# Side-chain choices in a minibinder for a SnoaL-like domain-containing protein

The target was a SnoaL-like domain-containing protein from Actinomycetes.

Target sequence: MNHERMVREMCAAVDAGEAEAFAAWFADDATYVFANNEPLIGRAAITAATAGATAALPWVRHTVDQIAPVGEDQLFCRFTIETESPAGKPLVLPCVTVIRLADEKVVDYRVHTDLTPALDRSGSAG

Starting binder sequence: SERRRRVLNLLKTMNKMLRRLVKRYRRSPPGSPAARSNRFMLYFMARSFRRFFARYKGALLPKDARDLMEEFERIMAKA

Modelled complex:
């Protein structure tokens, strides 16, 4: 399995709003964690969360900055996320995603980012 | 149809996730950092539901669309 191709295709699926294509990389009982949320278990929950997140933002783009393999079954991925606030302010947000693999499927996917600025309606320059 | 079933199931799943988020928020000590974080995540998922519903409600039977939105509003009223 080519890990770089997998990560880039997963990011492309999210950016295109293709939640089912994104979720197809996951094992049936995979764990997905976004920031401080309780874990989501299984493809149905992952698909719904991805579809919802994509609908909640006007657009999103992931740039893959680094993919760092750890052992034989983990990837630490550094992304740059671009989007807009509700007021139309451009945002550039850092992200680290930790991916665990088994049998060529994602079994654990943990997103470390703060998406709060994309939900902020204040319009502050911050 | 298959599209109708997929849209219905995703929205039902979002409502299930919202019920869990409301419980997590309500368990949080008022005014705490945990309460603020849980409130943000709850409203992010609520926005997700509203936007997805608005975009895809045309694929649903009218009764199913009404039932989903009524459930959503009952869940959010508890927040």

No affinity measurements lie behind this account; the structures and binding outcomes are all computed predictions.

## Positions 10, 14 and 48, along the target's alanine-rich helix

Proline in place of the binder's Ser48 appeared to compromise predicted binding severely. The serine, on binder helix 2, had rested against the target's Gly52 and hydrogen-bonded to its backbone, whereas the variant could not be placed reliably on the target. Proline lacks the hydroxyl and tends to break helices, and either could have contributed. The starting sequence remained the working design.

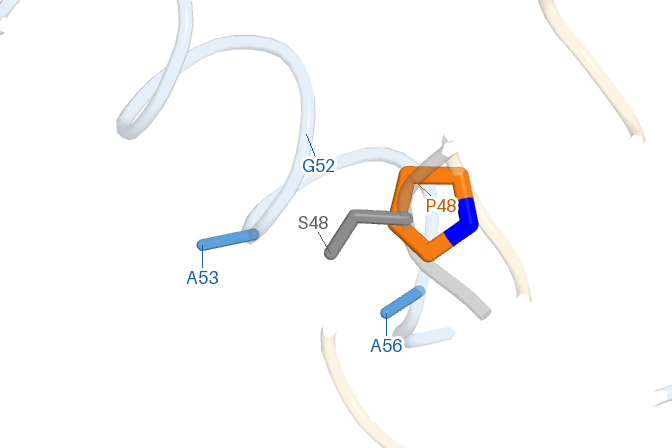
Proline (orange) in place of Ser48 (gray), with target residues Gly52, Ala53 and Ala56 in blue. Only one of the repeated predictions is pictured each time, with dashes for its possible hydrogen bonds; the text goes by what most predictions agree on, which may be fewer bonds.

The design with glutamine in place of Leu10 looked like a worse binder than the working design in the predictions. On binder helix 1, the leucine had packed against the target's Thr47 and Ala48. No dependable pose emerged with glutamine, whose polar amide was probably a poor partner for their methyl groups.

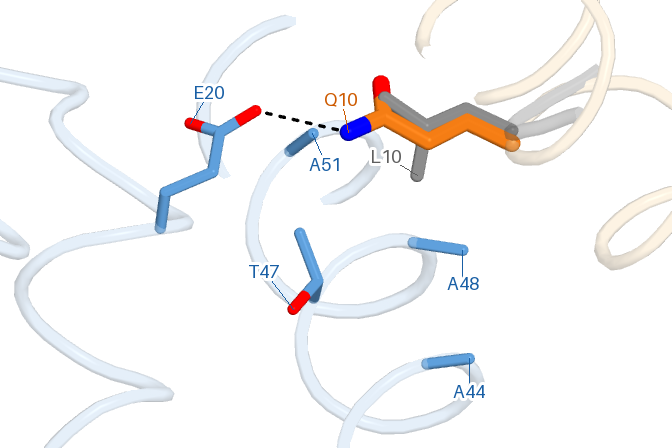
Glutamine in place of Leu10, with the target's Glu20, Ala44, Thr47, Ala48 and Ala51.

Predicted binding deteriorated sharply with histidine in place of Ser48. The modelled complex became uncertain, leaving no contacts to compare with serine's hydrogen bond. Because the target's Gly52 has no side chain, a partner helix can approach it closely, and an imidazole ring may not have fitted in the gap.

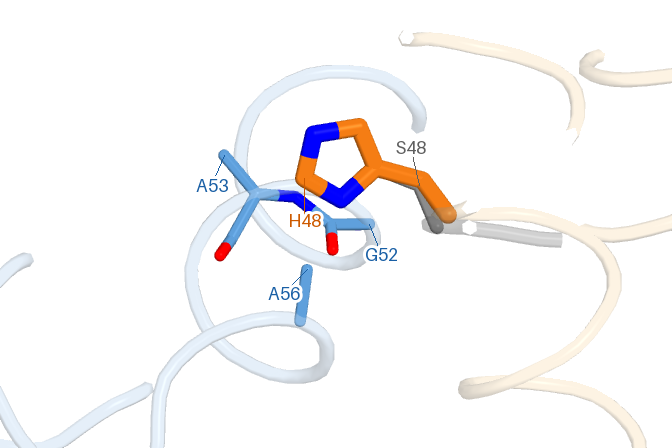
Histidine in place of Ser48, with the target's Gly52, Ala53 and Ala56.

Asparagine in place of Leu10 appeared to weaken computed binding. Like glutamine, it replaced a hydrocarbon contact on the target's Thr47 and Ala48 with an amide, and it yielded no trustworthy pose. That amides of two lengths both fared worse suggested that polarity was more of a problem than reach.

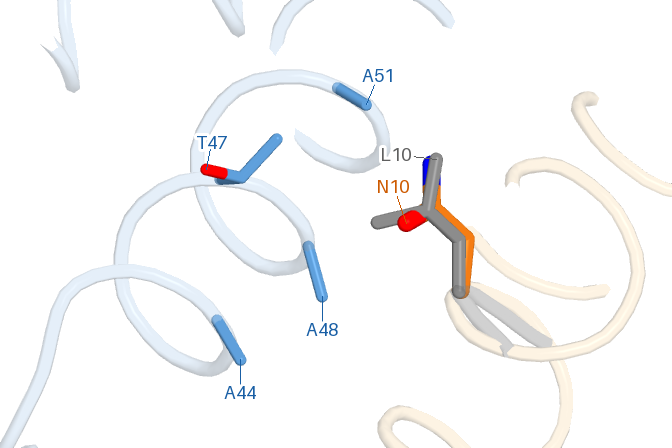
Asparagine in place of Leu10, overlaid on the earlier design's pose, with the target's Ala44, Thr47, Ala48 and Ala51.

With arginine in place of Met14, the design looked like a far worse binder in the modelling. The methionine had lain against the target's Ala48, and the variant had no convincing placement. A long, charged side chain would be expected to find little compensation for shedding its water on this alanine-rich surface.

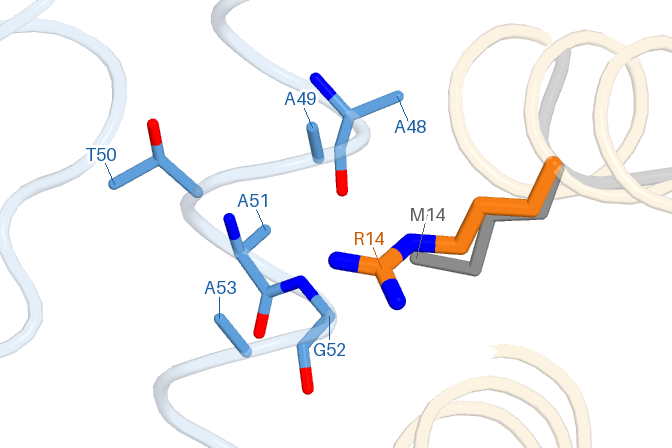
Arginine in place of Met14, overlaid on the earlier design's pose, with target residues Ala48 through Ala53.

Predicted binding improved with histidine in place of Met14 and glycine in place of Ser48, introduced together. His14 gave up methionine's packing on the target's Ala48 and only grazed its Gly52. Gly48 lost serine's hydrogen bond and lightly brushed the target's Gly52, Ala55 and Ala56, while the binder's Met45 gained packing on that same target glycine. Removing a side chain may have let the helices nest more comfortably, but neither mutation was tested alone, so the credit belonged to the pair. Both were carried into the new working design.

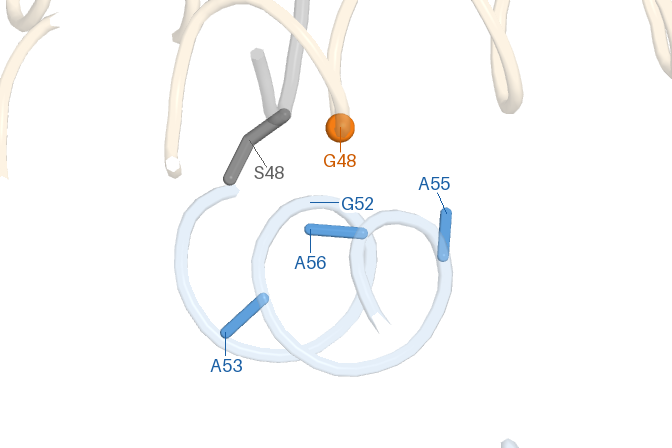
Glycine in place of Ser48, with the target's Gly52, Ala53, Ala55 and Ala56.

Valine in place of Arg47, combined with isoleucine in place of Gly48, appeared to compromise modelled binding. Arg47 had hydrogen-bonded to the backbone of the target's Ala56 and packed on its Ala56 and Pro86; valine only skimmed the target's Leu119. Ile48 did pack on the target's Gly52 and Ala56, but the binder shifted. Although some contacts formed elsewhere, its Phe44 came away from the target's Ala53, Ala56 and Leu57. Bulk at position 48 plausibly caused the shift, though the two mutations could not be separated.

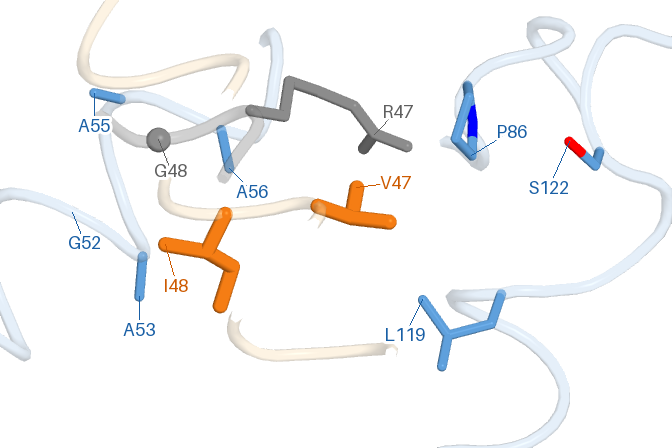
Valine in place of Arg47 and isoleucine in place of Gly48, with target residues including Gly52, Ala56, Pro86 and Leu119.

The design with phenylalanine in place of Leu10 was predicted to be a worse binder than the working design. The ring kept contact with the target's Thr47 but exchanged its Ala48 for Glu20. Among other adjustments, the binder's Arg47 left the target's Pro86 and hydrogen-bonded to the backbone of target Ala118. Hydrophobicity alone seemed insufficient at position 10, where a broad aromatic ring may have been the less suitable shape.

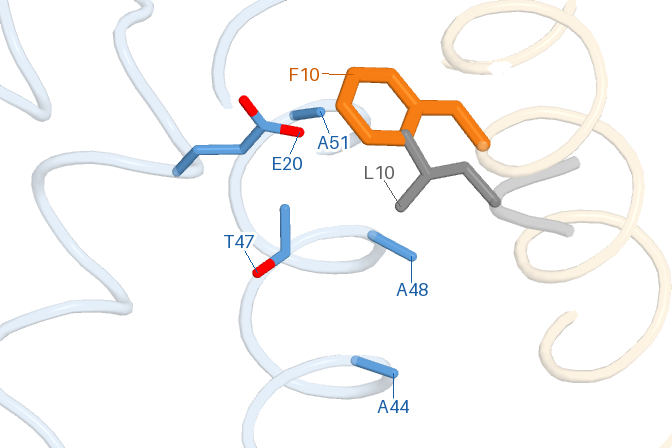
Phenylalanine in place of Leu10, with the target's Glu20, Ala44, Thr47, Ala48 and Ala51.

## Phe52 and the surrounding arginines

Computed binding deteriorated with aspartate in place of Phe52. The phenylalanine had covered the target's Ala51, whereas aspartate made no lasting contact and the binder adopted a different pose. A short carboxylate is a poor substitute for a ring lying on a methyl group, and that nonpolar contact may have helped hold helix 2 in position.

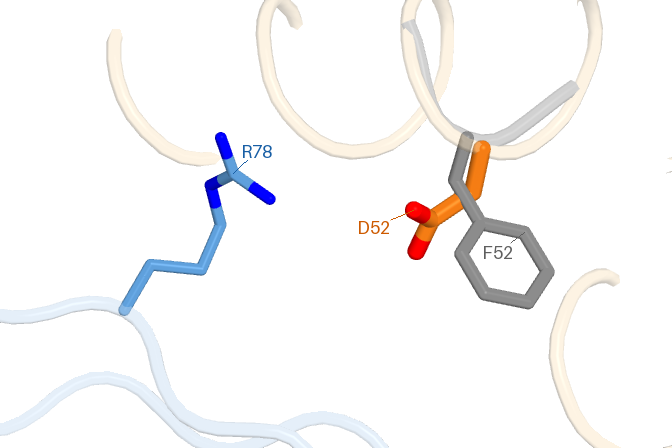
Aspartate in place of Phe52, with the earlier binder overlaid on the new pose and the target's Arg78 drawn.

Leucine in place of Arg6 appeared to reduce predicted binding. It still touched the target's Glu20 but could not reproduce arginine's salt bridge to it. A salt bridge gained between the binder's Arg24 and the target's Glu38 did not make up the difference, suggesting that charge mattered at position 6.

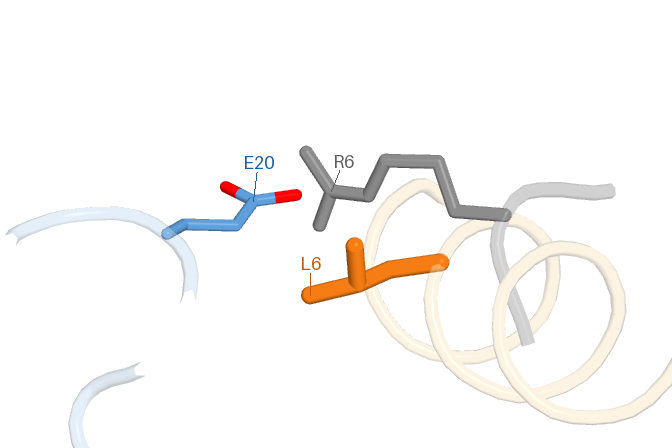
Leucine in place of Arg6, with the target's Glu20.

With lysine in place of Arg20 and leucine in place of Arg47, the modelled binder looked neither better nor worse than the working design. Arg20 had been only loosely in touch with the target's Glu38, and lysine found no consistent partner. Leu47 still packed on the target's Ala56, though without the backbone hydrogen bond or the contact with target Pro86. Neither arginine seemed essential, but the mutations were not kept.

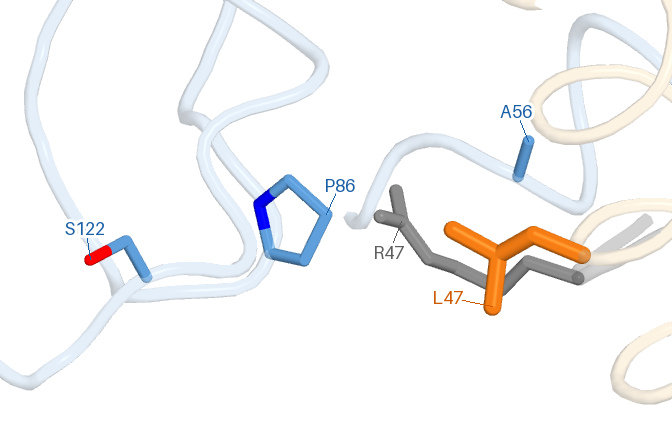
Leucine in place of Arg47, with the target's Ala56, Pro86 and Ser122.

Predicted binding fell steeply with leucine in place of Arg51. The arginine had packed on the target's Ala55, and without it the binder's position became uncertain. That modest contact did not explain so large a loss, since leucine can also pack against alanine.

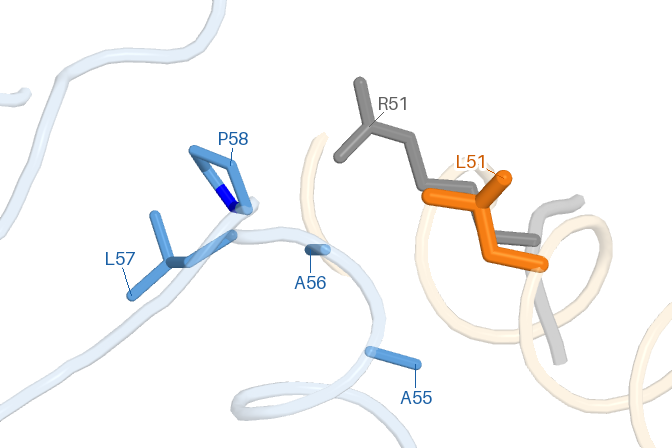
Leucine in place of Arg51, with the target's Ala55, Ala56, Leu57 and Pro58.

## The center of helix 2 and the start of helix 1

Methionine in place of Gly48 appeared to compromise computed binding heavily. Glycine had sat lightly against the target's Gly52, Ala55 and Ala56, and the variant gave no reliable complex. Methionine is flexible and favors helices, so this single mutation pointed to lack of room as the likely constraint at position 48.

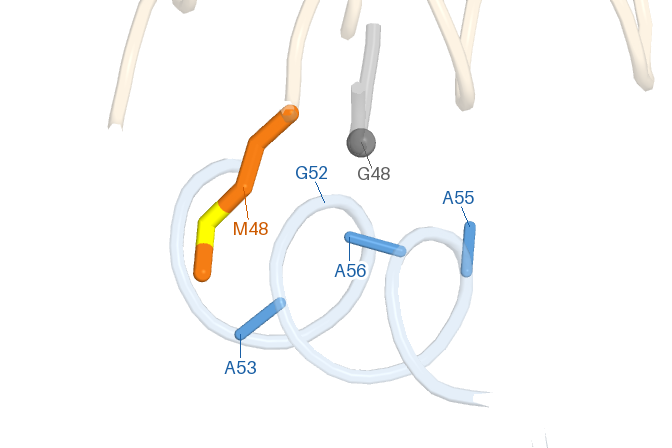
Methionine in place of Gly48, with the target's Gly52, Ala53, Ala55 and Ala56.

The design with tyrosine in place of Arg6 and tryptophan in place of Arg51 looked like a much poorer binder in the predictions. It gave up the side chains that had paired with the target's Glu20 and packed on its Ala55, and no credible pose showed where the rings went. Either mutation could have contributed, as replacing each arginine with leucine had already been unfavorable.

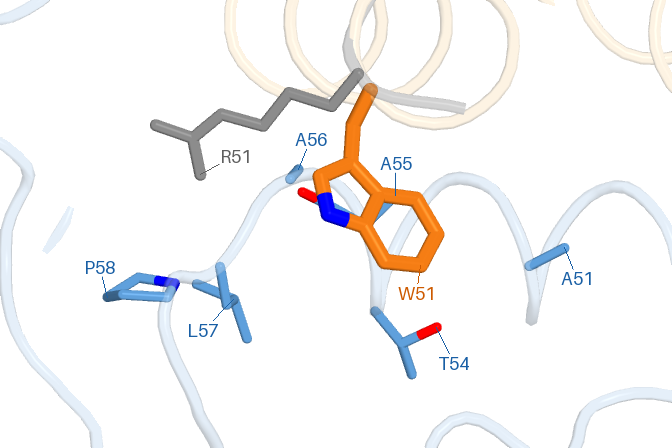
Tryptophan in place of Arg51, overlaid on the earlier design's pose, with the target's Ala51 and Thr54 through Pro58.

Modelled binding deteriorated greatly with isoleucine in place of Met45. The methionine had lain across the target's Gly52 and Ala53, while the variant could not be positioned with confidence. The two side chains are similar in size and both nonpolar, so shape was the likelier cause: isoleucine branches next to the backbone and cannot bend over a shallow surface as methionine can.

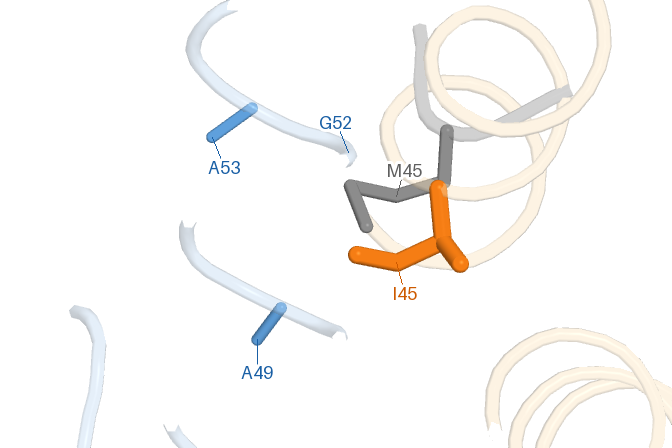
Isoleucine in place of Met45, with the target's Ala49, Gly52 and Ala53.

Isoleucine in place of Leu10 appeared to boost predicted binding. Leucine had contacted the target's Thr47 and Ala48, and isoleucine packed only on Thr47 in this model. The binder's Arg6, His14 and Arg51 gained packing on the target's Glu20, Gly52 and Ala56, respectively, while binder residues Met45 and Arg47 lost some. Several of the same changes had accompanied phenylalanine, so the contacts did not fully explain the gain. An aliphatic side chain of slightly different shape may simply have sat better here. Ile10 joined His14 and Gly48 in the working design.

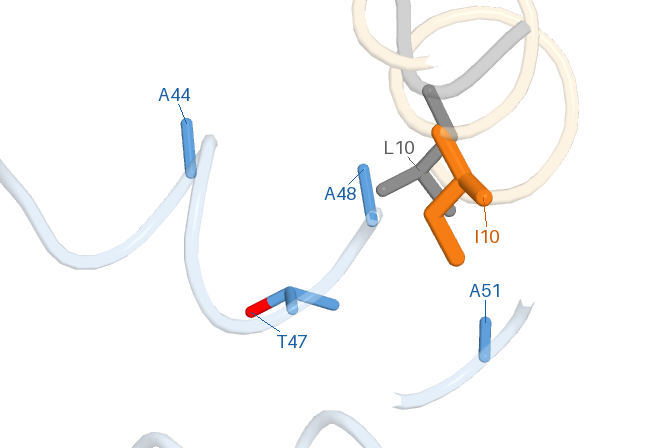
Isoleucine in place of Leu10, with the target's Ala44, Thr47, Ala48 and Ala51.

## The two ends of the helix 2 contact surface

With asparagine in place of Phe40 and tryptophan in place of Arg51, the design was predicted to bind far less well than the working design. Phe40 had packed on the target's Thr116 and Leu119, of which asparagine retained only Leu119. Trp51 preserved packing on the target's Ala55 and Ala56 but lost the hydrogen bond that Arg51 by then made to the Ala55 backbone. The smaller nonpolar surface, the missing hydrogen bond or both could have been responsible.

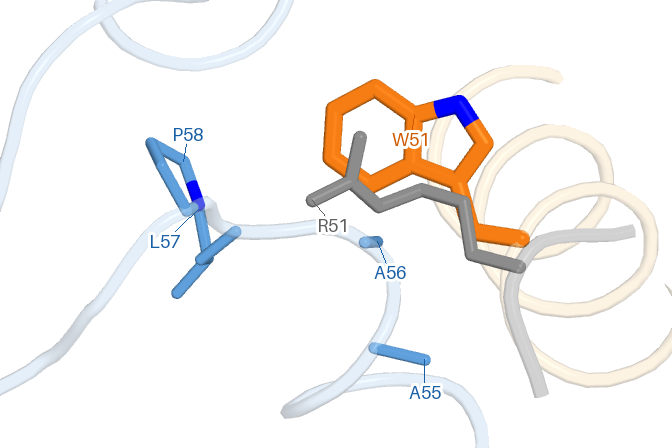
Tryptophan in place of Arg51, with the target's Ala55, Ala56, Leu57 and Pro58.

Predicted binding improved greatly with tyrosine in place of Ser37. Serine had scarcely reached Asn36, in a loop of the target. Tyrosine packed on the target's Asn36, Asn37 and Leu115, and formed hydrogen bonds to Asn37 and the Asn36 backbone. Packing elsewhere rearranged, with the binder's Met45 gaining contact with the target's Gly52 and Ala53, and the binder's Phe44 leaving target Leu119. Tyrosine probably suited this mixed patch because it could span the gap and offer both a ring for packing and a hydroxyl for the polar loop. Tyr37 was added to the working design.

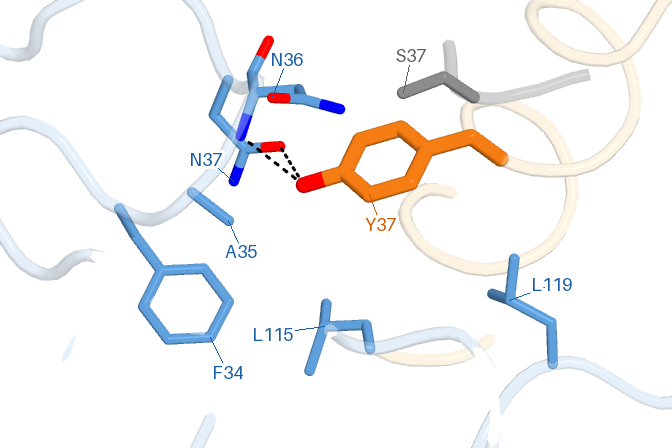
Tyrosine in place of Ser37, with the target's Phe34 through Asn37, Leu115 and Leu119.

Leucine in place of Phe52 appeared to be neutral for computed binding. It kept the contact with the target's Ala51 and extended to its Gly52 and Ala55. The binder's His14 gained a hydrogen bond to the backbone of target Ala48, while binder Met17 lost packing on target Leu40 and Ala48. Set beside the aspartate result, this suggested that position 52 needed nonpolar bulk but not necessarily a ring. The working design kept Phe52.

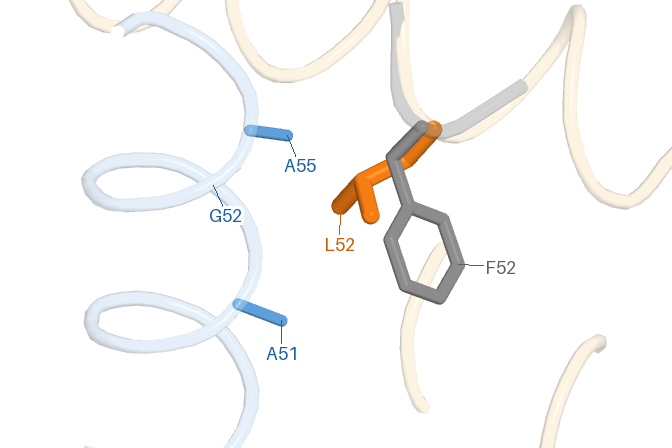
Leucine in place of Phe52, with the target's Ala51, Gly52 and Ala55.

## The interface as a whole

The best design of the series carried isoleucine in place of Leu10, histidine in place of Met14, tyrosine in place of Ser37 and glycine in place of Ser48. It was predicted to bind far better than the starting design, and its interface was modelled with confidence.

Final binder sequence: SERRRRVLNILKTHNKMLRRLVKRYRRSPPGSPAARYNRFMLYFMARGFRRFFARYKGALLPKDARDLMEEFERIMAKA

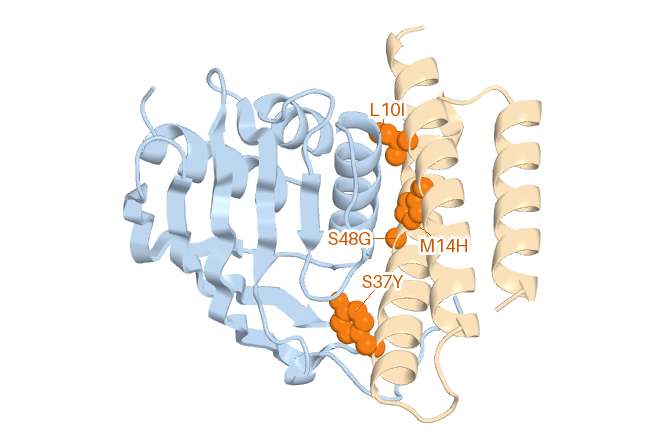
The final complex, with the target in pale blue, the binder in pale orange and the side chains that differ from the start as orange spheres.

The predictions favored a binder that fitted closely around the target's alanine-rich helix, from Thr47 to Ala56, and also reached its loop at Asn36 and Asn37. Tyrosine at binder position 37 engaged that loop and gave the largest gain from a single mutation. Along the helix, the preferred binder residues were an aliphatic side chain at 10, with isoleucine ahead of leucine, a flexible methionine at 45, and phenylalanine or leucine at 52. Position 48 did best when very small, with glycine favored in combination with histidine at 14. The binder's Met17, Phe40, Met41 and Phe44 supplied further nonpolar packing, though none was varied alone.

Around this core, the predictions favored keeping arginine at binder position 6, paired with the target's Glu20, and at 51, against the target's Ala55. Positions 20 and 47 were more forgiving, accepting lysine and leucine together. The binder substitutions that the predictions argued against were proline or bulk at 48, arginine at 14, amides or phenylalanine at 10, isoleucine at 45, aspartate at 52, and leucine at 6 or 51.